Interviewer: The target is a DUF1566 domain-containing protein from Tahibacter, with this sequence: MPRQLLAVLLSFLPAIAAQAQEARGMSWGSSSNDATGSGVVFVGCHGLPRSAQGGCDAYQGDTDCRLALPLLCISVDGRPRPGGLITAGKGHAMPADFYAGWAAGEVRAGWRVAGLRLRSRAAADALCATQFGNGWRLAEFHDGVREGSGENGVPASHGGWAFYANGALAQDTRYWVANFDTAANCWDKSAVQQMPQISR

The starting minibinder is: MIDYEEIMRKIRRAKNREELKELYREVDKEFNKVAYDSMKKDNDDDDGDSGELEEQIEMLEEMLDAIEEKLAKFK

Predicted structure:
Amino acid sequence: MPRQLLAVLLSFLPAIAAQAQEARGMSWGSSSNDATGSGVVFVGCHGLPRSAQGGCDAYQGDTDCRLALPLLCISVDGRPRPGGLITAGKGHAMPADFYAGWAAGEVRAGWRVAGLRLRSRAAADALCATQFGNGWRLAEFHDGVREGSGENGVPASHGGWAFYANGALAQDTRYWVANFDTAANCWDKSAVQQMPQISR
Amino acid sequence: MIDYEEIMRKIRRAKNREELKELYREVDKEFNKVAYDSMKKDNDDDDGDSGELEEQIEMLEEMLDAIEEKLAKFK
Repeated sequence: MPRQLLAVLLSFLPAIAAQAQEARGMSWGSSSNDATGSGVVFVGCHGLPRSAQGGCDAYQGDTDCRLALPLLCISVDGRPRPGGLITAGKGHAMPADFYAGWAAGEVRAGWRVAGLRLRSRAAADALCATQFGNGWRLAEFHDGVREGSGENGVPASHGGWAFYANGALAQDTRYWVANFDTAANCWDKSAVQQMPQISR
Repeated sequence: MIDYEEIMRKIRRAKNREELKELYREVDKEFNKVAYDSMKKDNDDDDGDSGELEEQIEMLEEMLDAIEEKLAKFK
């Protein structure tokens, strides 16, 4: 083994340490609680308030996992979309209704937890179920995509980024939300942080 | 201020889910504070002793894990 290979491995240590210090996850914001007057909330990755980095990152996460945010908990029960639901372009790159659909359920703000506590999909889902009962789980990037297009009279929506649901959410905080297709969750970084936390 | 031995004793003695949920909220609030303080210390480039915060985080996680485990048993 050439000594140059060993030196290359040592030069990567600072990058690993920096990544471990900046574990980030995906958070969403609420864009409107009362846009329809039907007890409907619109929530999405680009919702308000914006993240500290000013954006949404559904691929890597842009929200420090040491921040305490409420869980966005959801229960999907197939309820019909309210009539007269109005979507509006709110300065997103695409109109919200292009990316969003009716999640056929209800959302609630769960306990505020640091993203570090979201150690797996199952653990996050269990926190929602503990607080609100069976059938409640952490909301996911693709909620609002309806299986079996036309069920309950609502066409299949677009995939991801936002959805409508029954509920009311505070608009002065963001919410932890999962993405099962990417490494955008706090627990995706937990494999790097499962080593003993000695002095970071 | 959270006392590890006192909390672990309360977990062991808890008789219902509501007692465990109250304990969870109490410990979680302290965890959130310590995690935030850790983040602030890193961001301010403060080179103070962060080992105490890390030890607190580990201890608080153990308490939260124990509460979650017992909550799962009560349903």

Designer: Every structure and change in binding here is a computer prediction, not a laboratory measurement.

Interviewer: Does M39→K + E54→K impair binding to the target?

Designer: Yes, predicted binding is impaired. These positions lie in the binder's second and third helices. Neither the starting design nor this candidate has a reliable placement on the target, so contacts can't explain the decline. The start remains the working design.

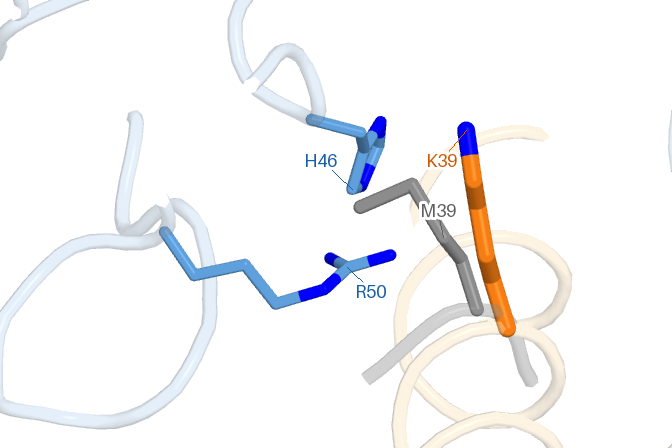
M39→K near target H46 and R50, with the old binder overlaid on the new pose, the old side chain gray, the new one orange and target residues blue. Each close-up shows one of several predicted models, with close polar atoms joined by dashes; the text counts only contacts that most of the models share.

Interviewer: Could you check whether R25→I + E58→D gives the target a stronger partner?

Designer: No, a weaker one is predicted. The second helix trades a positive charge for a branched hydrocarbon, and an acid in the third gets shorter. The placement is still uncertain, so I can't say which matters. Both are dropped.

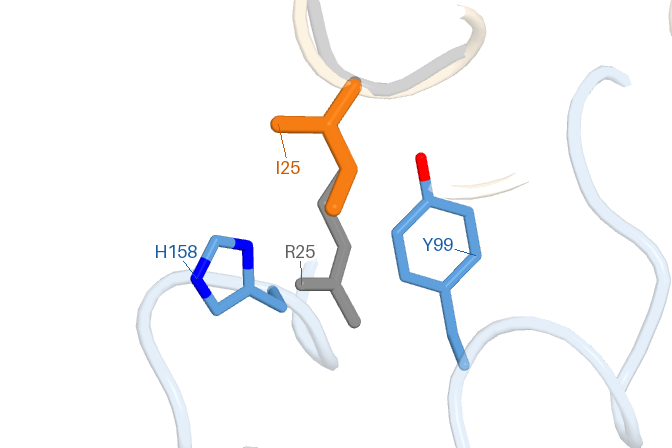
R25→I near target Y99 and H158, with the old binder overlaid on the new pose.

Interviewer: Would the binder bind better or worse after Y4→K?

Designer: Better, by prediction, and it now settles into a definite position. Yet binder K4, in the first helix, makes no lasting contact with the target. Replacing an aromatic ring with a charged, helix-friendly lysine may help indirectly, through the binder's own fold. This becomes the working design.

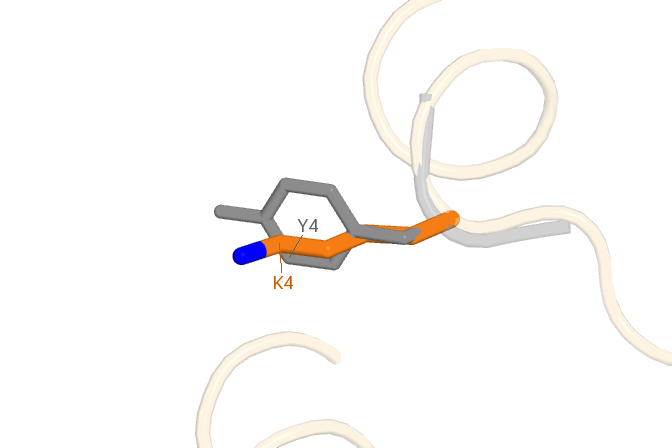
Y4→K with the old binder overlaid on the new pose and no target residue close enough to draw.

Interviewer: Does Y24→F + E61→S impair binding?

Designer: No, it improves predicted binding. In the second helix, binder F24 lies against target W111 and L127 as the tyrosine did, so this hydrophobic patch seems not to need the hydroxyl. In the third helix, binder E61 gives up salt bridges to target R117 and R119, and the serine hydrogen-bonds to R117. I can't apportion the gain, and both mutations are kept.

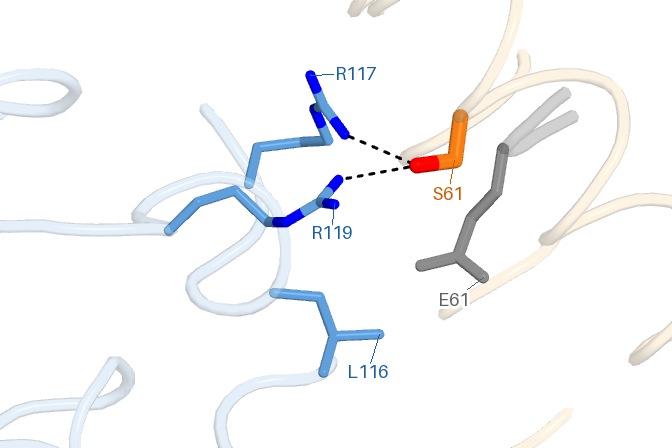
E61→S beside target L116, R117 and R119.

Interviewer: Does R17→K + N43→E give the target a stronger partner than the working design?

Designer: Yes, a stronger one is expected. Both sit in the second helix. Binder R17 only grazes target T130, the lysine has no persistent contact, and position 43 has none before or after. The binder shifts, and its N32 loses touch with target V113. These contacts don't account for the improvement, but the pair carries forward.

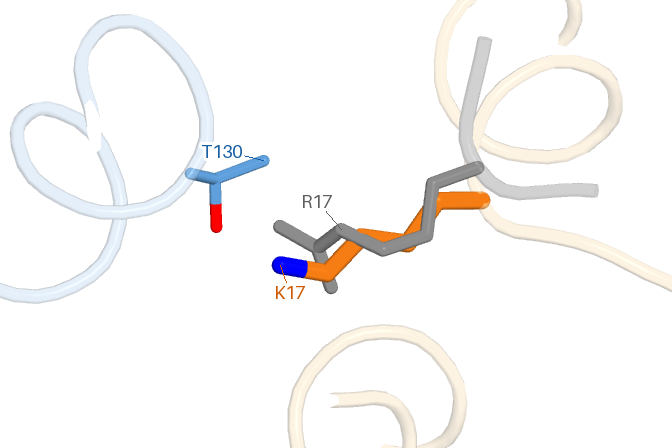
R17→K near target T130.

Interviewer: Better or worse after R25→M + E68→T?

Designer: Much worse, the prediction says, with no dependable placement left. In the working design, binder R25 rests against target W111, and binder E68, in the third helix, forms a salt bridge with target R117. Methionine lacks the positive charge that can favor an aromatic ring, and threonine is short and neutral. Either loss could be responsible, and neither mutation stays.

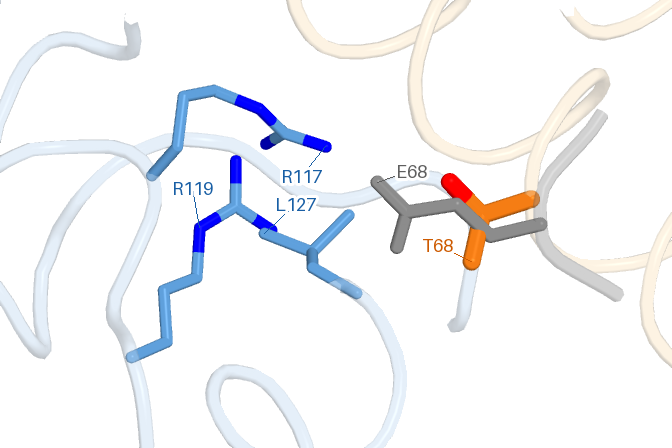
E68→T beside target R117, R119 and L127.

Interviewer: Does A35→L + L71→I impair binding?

Designer: Yes, predicted binding suffers severely and the placement becomes uncertain. Binder A35, in the second helix, sits against target R66, where leucine may be too bulky. Binder L71, in the third, meets target T130, and isoleucine's branch near the backbone could alter that fit. The two effects can't be separated, and the working design stands.

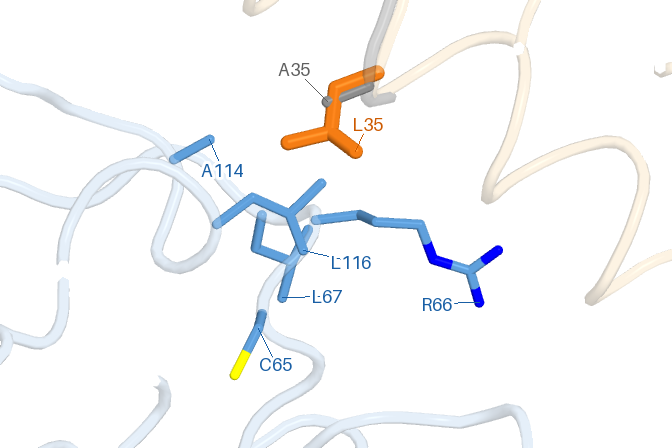
A35→L near target R66, L67, A114 and L116, with the candidate overlaid on the earlier pose.

Interviewer: Could you check whether K21→H + E54→P makes a stronger partner?

Designer: No, a far weaker one is predicted, without a trustworthy pose. Binder K21, in the second helix, lies along target W111 and T130 and hydrogen-bonds to the T130 backbone, which the shorter histidine might not manage. Binder E54 has no regular target contact, but proline tends to break helices and could disrupt the third. Either may be the cause, so both are discarded.

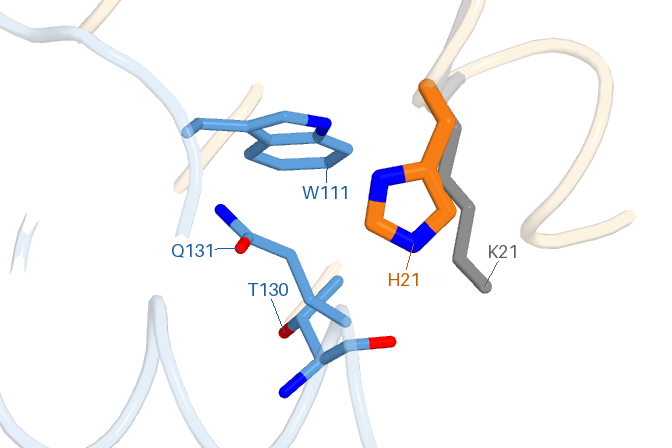
K21→H near target W111, T130 and Q131, with the candidate overlaid on the earlier pose.

Interviewer: Would it bind better or worse after S38→Y?

Designer: Far worse in the model, which can no longer place the binder with confidence. Binder S38, in the second helix, just brushes target R66. This mutation comes alone, and a plausible reading is that a large ring doesn't fit where the small serine does. Serine stays.

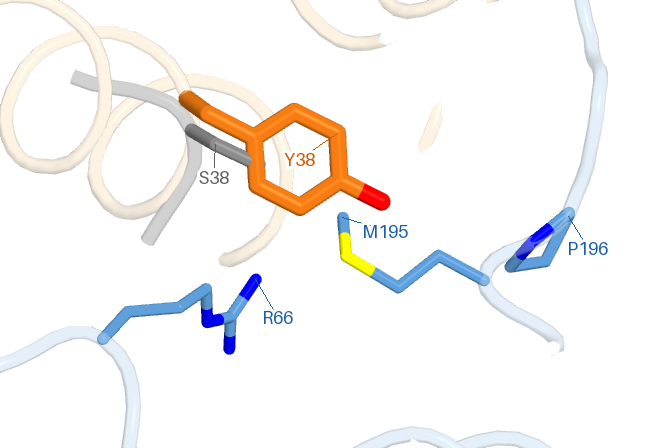
S38→Y near target R66, M195 and P196, with the candidate overlaid on the earlier pose.

Interviewer: Does G51→N impair binding?

Designer: No, predicted binding is left about the same. Neither glycine nor asparagine at this third-helix position holds a contact with the target, which fits the lack of effect. The working design keeps glycine.

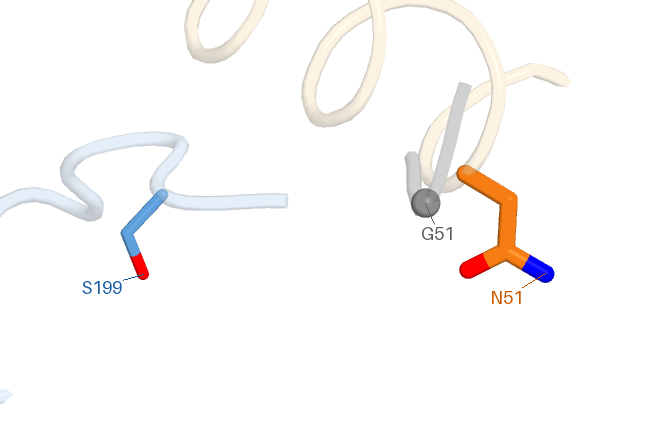
G51→N near target S199.

Interviewer: Would E52→D + L64→N give the target a stronger partner?

Designer: No, a weaker one, as modelled. Both are in the third helix. Binder position 52 has no sustained contact either way, and N64 still touches target R117, as the leucine did. But the binder moves. Its F24 leaves target V113 and L127 and picks up T130, its Y36 leaves target L67, and its D28 gains a salt bridge to target R117. The lost hydrophobic packing may outweigh that new bridge. The pair is set aside.

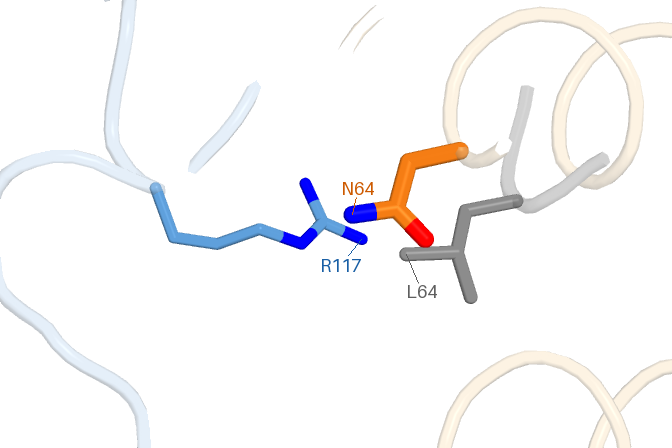
L64→N beside target R117.

Interviewer: Better or worse after M39→K on its own?

Designer: Better, according to the prediction. The pose shifts, but binder K39 lies against the same target loop residues as the methionine: D64, R66 and L67. Lysine keeps a long hydrocarbon stem and adds a charge that may suit target D64, though no salt bridge appears. The earlier candidate with this mutation also had E54→K and lacked a settled pose, so context seems to matter. K39 joins the working design.

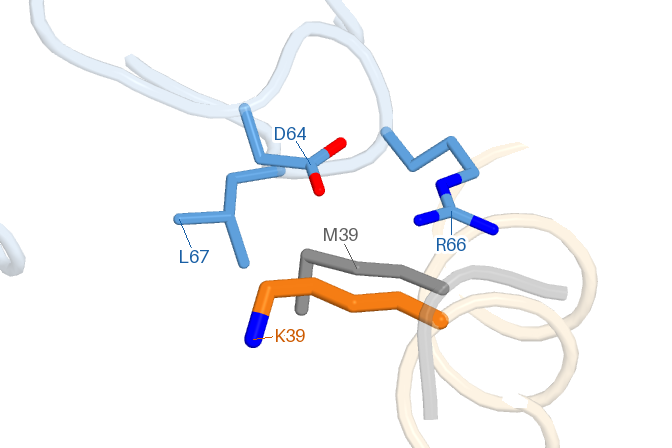
M39→K beside target D64, R66 and L67.

Interviewer: Does E62→L impair binding?

Designer: Yes, predicted binding is heavily impaired, and the pose becomes unreliable. Binder E62, in the third helix, has no consistent target contact, so no lost interaction explains this. Perhaps replacing its charge with a greasy side chain unsettles the binder's own arrangement. Glutamate stays.

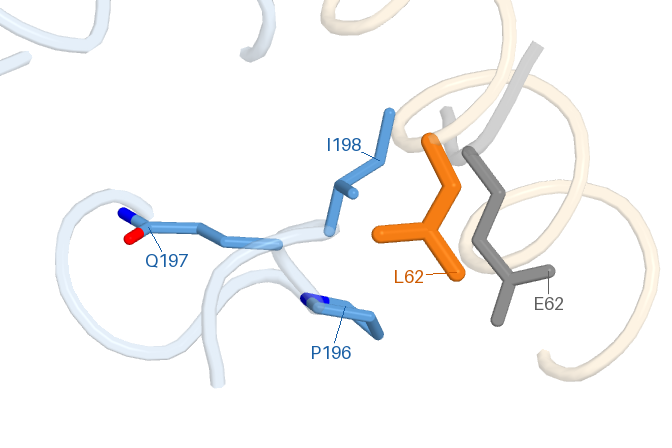
E62→L near target P196, Q197 and I198, with the candidate overlaid on the earlier pose.

Interviewer: Could you check whether K21→I + M59→D gives a stronger partner?

Designer: Yes, a stronger one is predicted. Binder I21 still rests on target W111 and T130, without the backbone hydrogen bond, so that bond looks dispensable and hydrophobic contact may be enough. Binder position 59, in the third helix, has no stable target contact before or after. Elsewhere, binder K17 now meets target T130, while binder F24 loses target V113 and binder S61 loses hydrogen bonds to target R117 and R119. Neither mutation can take sole credit, and both are kept.

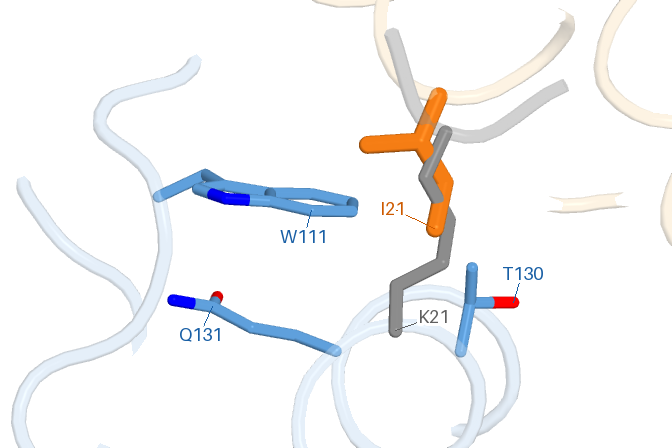
K21→I beside target W111, T130 and Q131.

Interviewer: Would it bind better or worse after R25→W + F31→Y?

Designer: Much worse, apparently, with no convincing predicted placement. Both are in the second helix. Tryptophan removes the charge of binder R25 and puts a rigid double ring beside target W111. Binder F31 nestles against target A114, L116 and R117, where an added hydroxyl may lack room or a partner. Either could do the damage, and both are dropped.

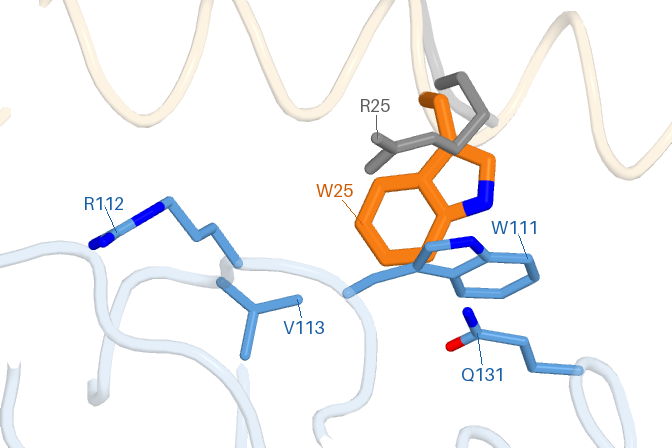
R25→W near target W111, R112, V113 and Q131, with the candidate overlaid on the earlier pose.

Interviewer: Which design comes out best overall?

Designer: The one carrying Y4→K + R17→K + K21→I + Y24→F + M39→K + N43→E + M59→D + E61→S. It is predicted to bind far better than the start, with a confidently modelled interface. Its sequence is: MIDKEEIMRKIRRAKNKEELIELFREVDKEFNKVAYDSKKKDEDDDDGDSGELEEQIEDLSEMLDAIEEKLAKFK

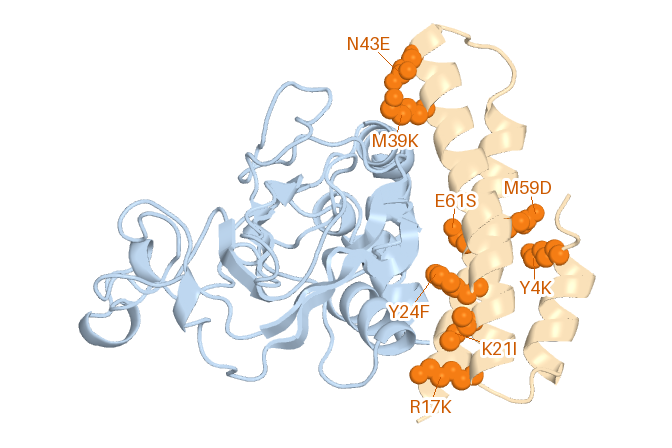
The final complex, with the target pale blue, the binder pale orange and side chains that differ from the start as orange spheres.

Interviewer: What does this target want from a binder?

Designer: The predictions favor a second helix that supplies most of the packing. Binder I21, F24 and R25 gather around target W111, with F24 also reaching target L127, and binder K17, I21 and L71 meet target T130. Binder F31 offers a plain aromatic ring to target A114, L116 and R117, while the amide of binder N32 hydrogen-bonds to the backbone of target R112 and A114. At the target's loop, binder A35, Y36 and K39 provide a small side chain, a ring and a long positive one.

They also favor acids facing the target's arginines: binder D42 with target R66, binder D65 with target R117 and R119, and binder E68 with target R117, which binder L64 also touches. Several of these binder positions are never varied, so their roles rest on the modelled structure alone.

On the binder, the clearest things to avoid are a large ring at 38 and a greasy residue at 62. Replacing R25, enlarging A35, adding a hydroxyl to F31, making L64 polar, neutralizing E68 and putting proline in the third helix are also suspect, though each comes paired with another mutation. Positions away from the target deserve attention too, since lysine at 4 improves predicted binding without any lasting contact of its own.